The starting design is an 86-residue helical minibinder set against the CRISPR type III-B/RAMP module-associated protein Cmr5 from a Thorarchaeota archaeon. All structures here are predictions, and each effect comes from comparing modelled interfaces rather than from measurement.

Target sequence: MNDTGLAQIGDTLVNLCYSVAKSLTIGKMVGEKVRDSVLAKAIRSNPIYGQIGRRTDAGAAGDAYEAIMAYLWLTGQTTIEEIITILRGNLVIDDRTSRKREAEAAALAFQKLLETMASRLPKESQ

Starting binder: MISKERADRLADDAIAYNARIKELGEDSPEGKRLYNELALRVIELAIPEPGFKELFREYAERRRDSDDPDQRAAGELYLAHLEANQ

A model of the two together, with the target as the first chain:
Amino acid sequence: MNDTGLAQIGDTLVNLCYSVAKSLTIGKMVGEKVRDSVLAKAIRSNPIYGQIGRRTDAGAAGDAYEAIMAYLWLTGQTTIEEIITILRGNLVIDDRTSRKREAEAAALAFQKLLETMASRLPKESQ
Amino acid sequence: MISKERADRLADDAIAYNARIKELGEDSPEGKRLYNELALRVIELAIPEPGFKELFREYAERRRDSDDPDQRAAGELYLAHLEANQ
Repeated sequence: MNDTGLAQIGDTLVNLCYSVAKSLTIGKMVGEKVRDSVLAKAIRSNPIYGQIGRRTDAGAAGDAYEAIMAYLWLTGQTTIEEIITILRGNLVIDDRTSRKREAEAAALAFQKLLETMASRLPKESQ
Repeated sequence: MISKERADRLADDAIAYNARIKELGEDSPEGKRLYNELALRVIELAIPEPGFKELFREYAERRRDSDDPDQRAAGELYLAHLEANQ
């Protein structure tokens, strides 16, 4: 399975987990796609981004985030329940939060998710 | 644990579904239907995970209880899917 397939699965995975986490956090049903800029911000703030090569646009960085999450899920190193739980625990919003403030809060929650997950990726021997 | 065969099939499906969704438009009725089908494929693989069915049932129930009729219909569909998959 190549990086393209991983990013495509990851897109669905991330959107599902975020929709569930947000819906449970604010007590209202939402079905949302996570913006590429949110994921790009989250991964660019993590040291792992330098290890996987830098991206010049938000789409490429967001794809990298999605591929990482798909890899960890498919190889049994995380679960959808764990991802949702971490997002719920770090998503500081309520039903009155503006869209701009929500995007900032979402980026932080995905940053925290990646901080938890990054150590589970294979590392080169040094 | 997801087998390699199931993961490879999901990857192929994700590529094909997303290409078709992009062609049709993400906001089109047909694009949304394909997205939901792909999402259900992910959900189906997650059902064996400890705790997932309870969590997803809570989500589906909130969707069923929404004051938006489309979200109510979707929540009923998701709950029916959970019962069909035990």

The binder's first helix lies along the target's G5, Q8 and I9, with binder N18 hydrogen-bonded to Q8. Its second helix covers target T12 and W73, and E49 in the following loop hydrogen-bonds to W73 and the backbone of I80. The third helix runs over target L16, V20 and L24 towards M29, which the fourth also reaches. Each design below mutates the parent sequence, the best binder found up to that point.

With the starting design as the baseline, A7T+I15V+N18H lowers predicted affinity. Within the first helix, T7 adds contact with target M1, V15 moves from target G5 to T4, and H18 stays against Q8 without the hydrogen bond. Binder I2 and L10 also leave target W73, so the cost cannot be assigned to one mutation.

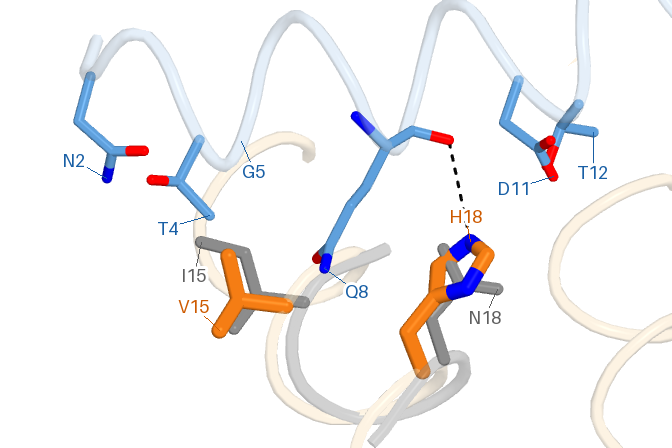
N18H and I15V near target T4, G5 and Q8, with old side chains gray, new ones orange and target residues blue. Throughout, dashed lines are the polar contacts of just the one model drawn; the text follows the consensus of the predictions, so the two can differ.

Per the model, Y59I+R62Y+Q71Y probably lowers affinity. Binder Y59 spans target S19, V20, S23 and M29, whereas the smaller isoleucine meets L16 instead. Y62 gives up arginine's hydrogen bond to the target's S23 backbone for contact with M29 to G31, and Y71 only grazes the target. The binder shifts and loses its E26 salt bridge to target K33.

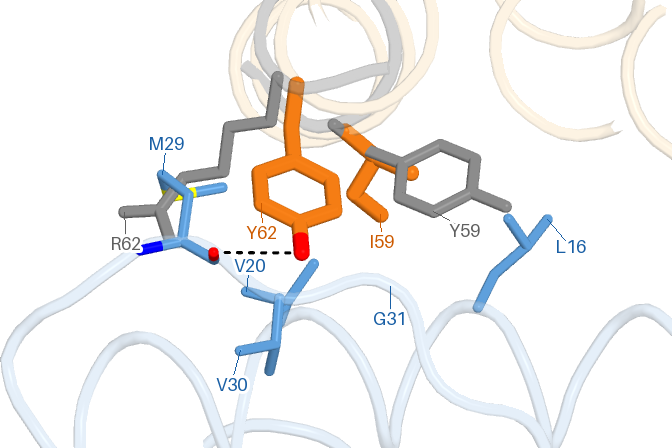
Y59I and R62Y near target L16, V20 and M29, with the old binder laid onto the new pose.

For L55A, the prediction is strongly unfavorable. The leucine in the third helix rests against target L24, E81 and I84, and with alanine the model cannot place the binder reliably. A methyl group is probably too small for this largely nonpolar patch.

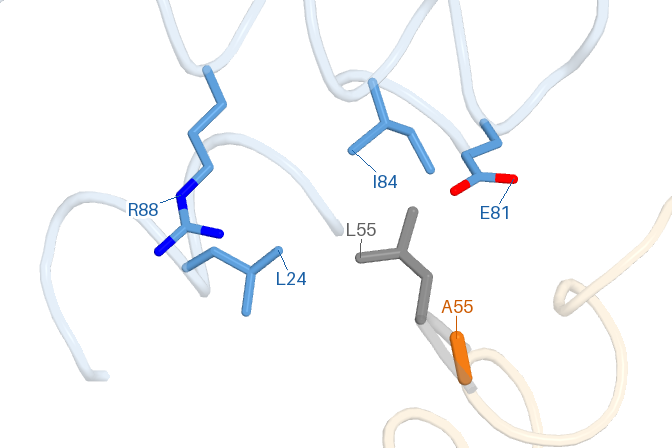
L55A beside target L24, E81 and I84.

The computed outcome of L38K+R63F+S66Y is negative for binding. Binder K38 trades leucine's contact with target T12 for a salt bridge to D11, while F63 and Y66 both lie against target M29. Binder I2 leaves target W73, and A14 leaves I9. The new charge pair may not repay this lost packing.

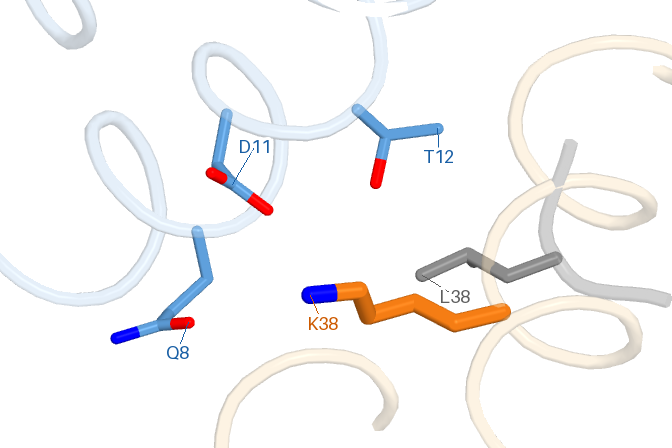
L38K beside target D11 and T12.

With N18Q in place, the target is predicted to be engaged less well than by the parent sequence. Glutamine keeps the amide and still touches target Q8, but the hydrogen bond disappears. Asparagine's shorter reach seems to put the amide where Q8 can use it.

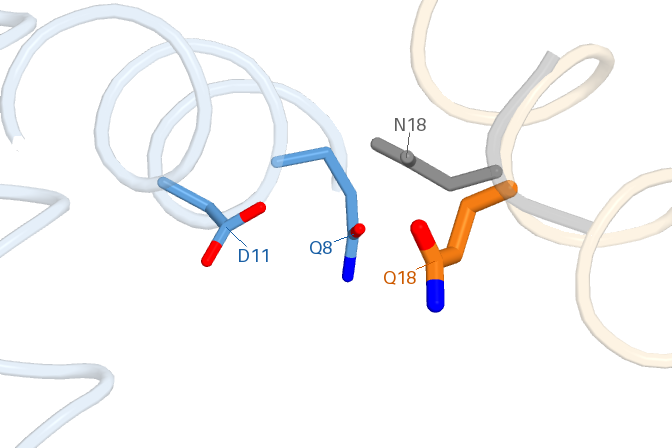
N18Q beside target Q8 and D11.

The N18L+R62Q+Q71Y variant's modelled grip is looser than the parent's. Leucine cannot hydrogen-bond to target Q8, Q62 loses the bond to the target's S23 backbone, and Y71 retains contact with M29. Binder Y35 gains a hydrogen bond to target D11, but the salt bridge to K33 goes. The result agrees with the other replacements of N18, without isolating that position.

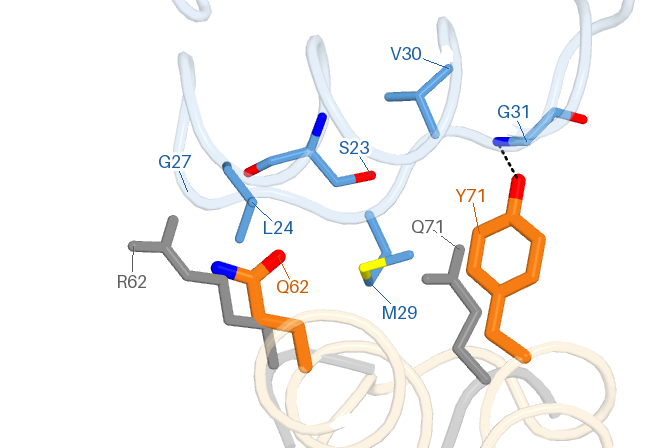
R62Q and Q71Y near target S23, L24 and M29.

Relative to the parent sequence, E49M sharply lowers predicted affinity. The glutamate hydrogen-bonds to target W73 and the I80 backbone while resting against T79. Methionine has similar length but no carboxylate, and no dependable binding arrangement emerges, suggesting that these bonds anchor the binder's loop.

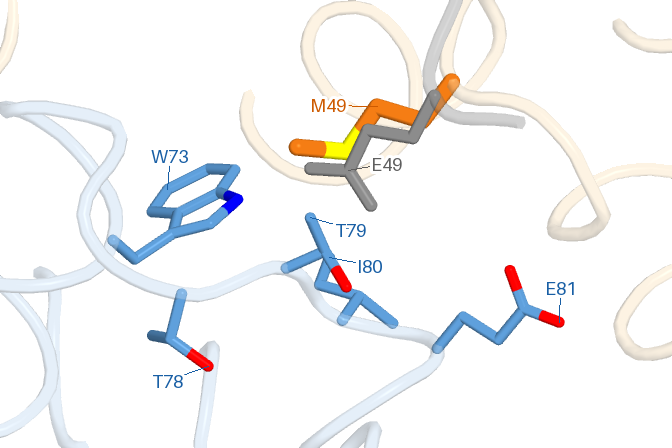
E49M beside target W73, T79 and I80.

According to the model, D8L+A46E+F52W probably lowers affinity a great deal. In the parent, D8 only brushes target M1, while A46 and F52 both meet target I80. The variant's placement is uncertain. A charge and a larger ring beside that nonpolar side chain are plausible causes, though neither is tested alone.

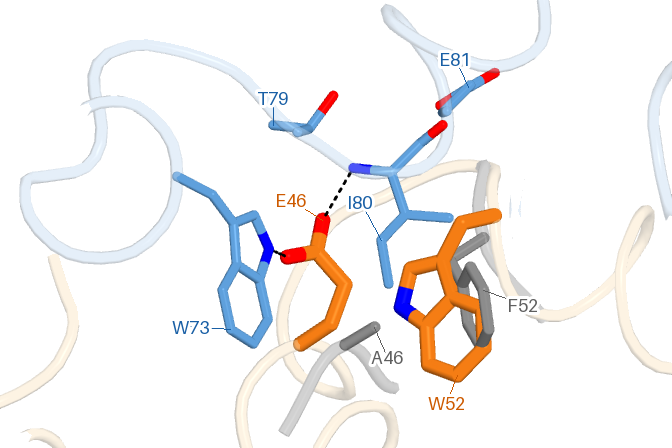
A46E and F52W near target W73 and I80.

Evaluated for binding, I15V+L55V+Q71T is predicted to be neutral, and the parent sequence stays. Binder V15 exchanges target G5 for T4, and T71 maintains contact with M29. V55 loses target L24 but keeps E81 and I84, so a branched side chain appears to suffice where alanine does not.

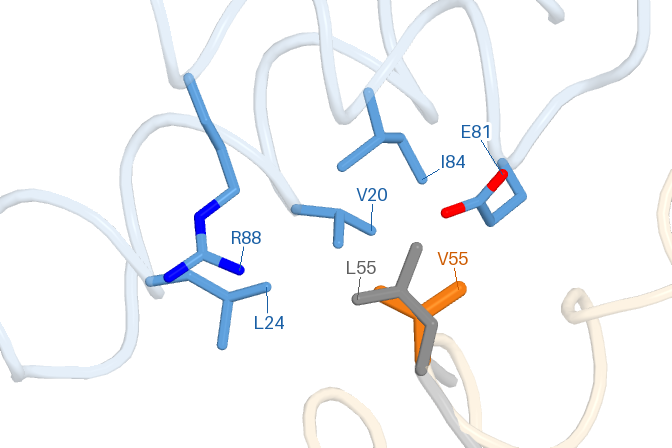
L55V beside target L24, E81 and I84.

Computed against the parent sequence, Y35F+F52I is positive for binding. Lacking the hydroxyl, binder residue 35 moves from target K33 to T12 and N15, plausibly a better setting for a nonpolar ring. I52 keeps target I80 and adds E81, and binder F56 now reaches I80 too. Either mutation may be responsible, and both are carried into the new parent sequence.

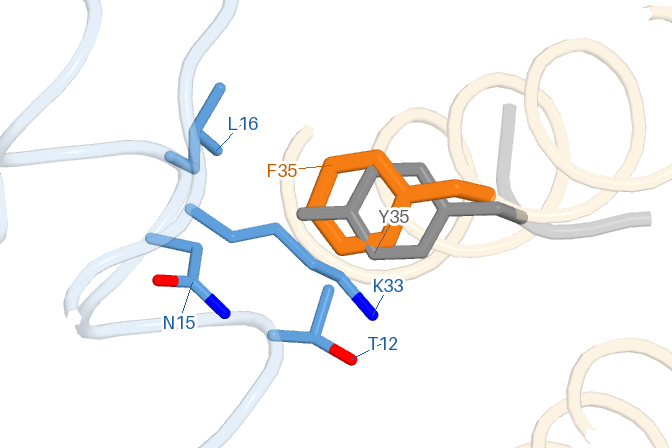
Y35F near target T12, N15 and K33.

With I43F+A46V in place, predicted engagement is far worse than the parent's. Binder I43 and A46, in the second helix, contact target L16 and I80 respectively. Enlarging both leaves no trustworthy model of the complex, perhaps through crowding. Both substitutions tried at A46 add bulk, although each comes with other mutations.

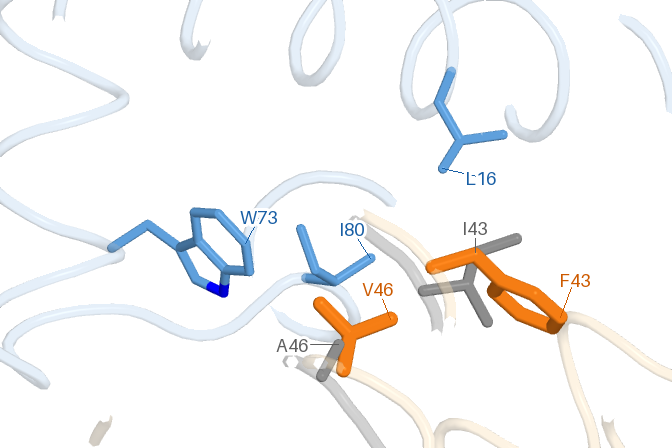
I43F and A46V near target L16, W73 and I80.

The D8N+F56M+R63Y variant's expected grip is much looser than before. Binder residue 8 still only skims target M1, and Y63 stays on M29, though binder Q71 leaves M29 and V30. The clearest change is at binder position 56, where phenylalanine bridges target L16, V20 and I80 but methionine retains only V20. The broad ring probably fills this hydrophobic surface better.

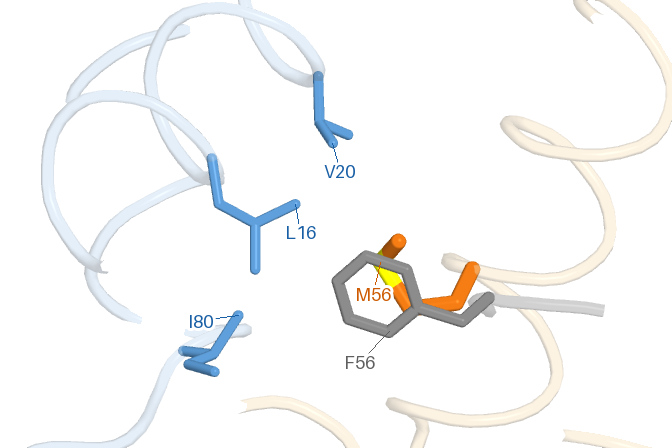
F56M beside target L16, V20 and I80.

Taking the parent sequence as the baseline, R63H lowers predicted affinity. Histidine still touches target M29, while binder A11 loses target M1 and Q71 loses V30. These small changes do not clearly explain the result, but every ring tried in place of R63 belongs to a design that fares worse.

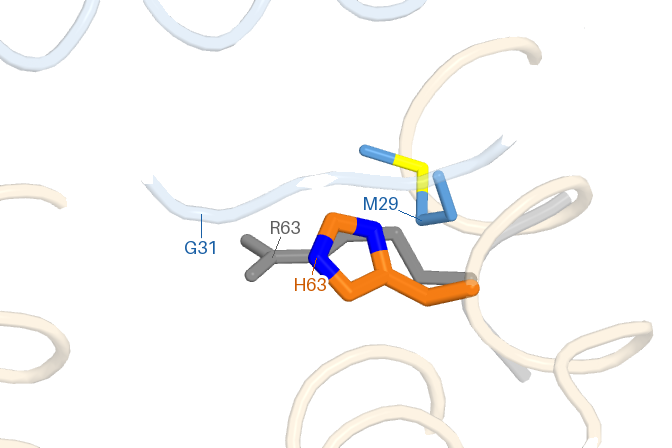
R63H beside target M29 and G31.

The model indicates that L10G probably lowers affinity steeply. Leucine in the first helix lies against target I9 and W73, whereas glycine loses W73 and hardly reaches I9. The mutation likely leaves a hydrophobic gap and may also destabilize the helix.

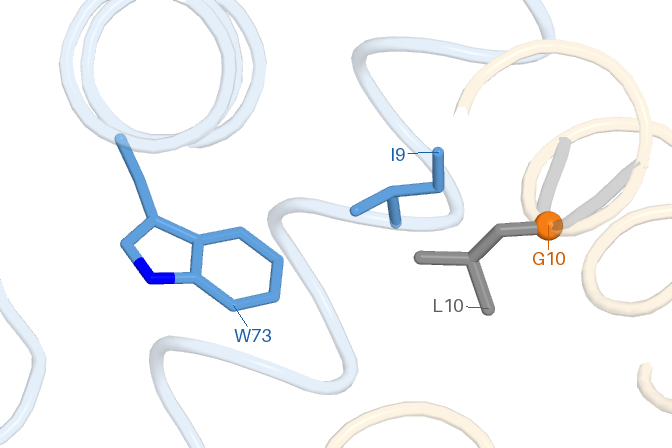
L10G beside target I9 and W73.

For A39K, the computed verdict is unfavorable. Alanine in the second helix sits just at the edge of contact with target T12 and L16, and lysine reaches both, along with N15. It forms no salt bridge, so the cost of partly burying a charge may outweigh the added contact.

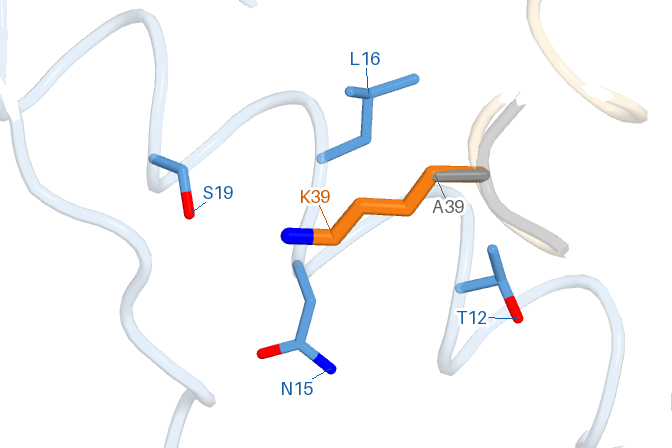
A39K beside target T12, N15 and L16.

The computed outcome of V42Y is positive for binding. Valine meets target T12 and W73, and tyrosine extends this to I9 and L13 while hydrogen-bonding to the I9 backbone. Although binder I43 and A46 lose their contacts with target L16 and I80, filling this space more deeply appears to pay. V42Y joins the parent sequence.

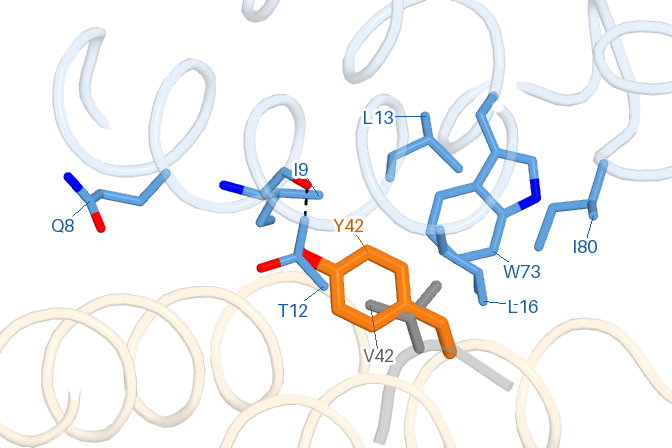
V42Y among target I9, T12, L13 and W73.

With A11G+Y42I+H81F in place, the target is predicted to be engaged better than by the parent sequence, and all three mutations are kept. Binder I42 gives up target I9 and the hydrogen bond but holds T12, L13 and W73, so the hydroxyl seems dispensable. G11 makes only faint contact, while binder I15 gains target T4 and G5 and N18 adds a bond to the Q8 backbone, perhaps because the first helix settles closer. F81 has no consistent target contact, and the individual contributions remain unresolved.

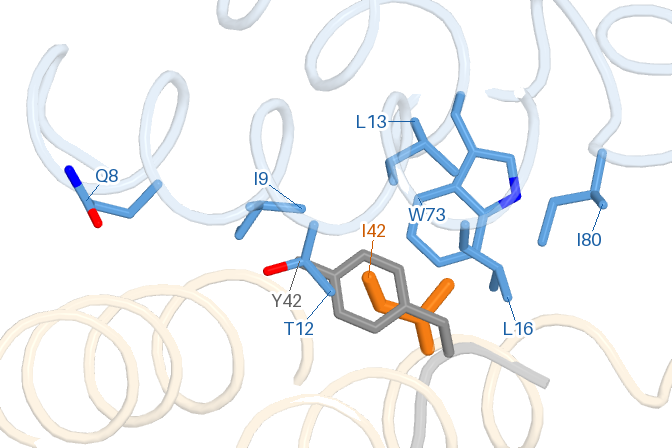
Y42I among target I9, T12, L13 and W73.

This design is the best overall, differing from the start by A11G+Y35F+V42I+F52I+H81F. Its interface is modelled with confidence, and its predicted binding is far better than that of the starting design.

Final binder: MISKERADRLGDDAIAYNARIKELGEDSPEGKRLFNELALRIIELAIPEPGIKELFREYAERRRDSDDPDQRAAGELYLAFLEANQ

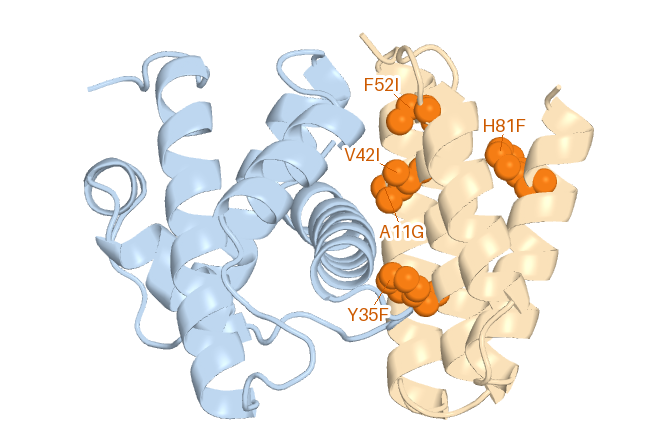
The final complex, with the target pale blue, the binder pale orange and side chains that differ from the start as orange spheres.

For this target, the predictions favor a closely fitted hydrophobic surface held by well-placed polar groups. Binder position 10 suits leucine against target I9 and W73, and position 42 suits a side chain that reaches target L13, such as isoleucine or tyrosine. Position 55 appears to need more bulk than alanine, even though it has no steady contact in the final model. Evidence from combined mutations also supports phenylalanine at 35 beside target T12 and N15, isoleucine at 52 on I80, phenylalanine at 56 across L16, V20 and I80, and tyrosine at 59 on V20 and M29.

Among the binder's polar residues, the predictions favor E49 for its hydrogen bonds to target W73 and I80, N18 for its fit to Q8, and R63 beside M29. They argue against stripping the side chains at binder positions 10 and 55, placing lysine at 39 and, less certainly, adding bulk at 43 and 46 or a charge at 38.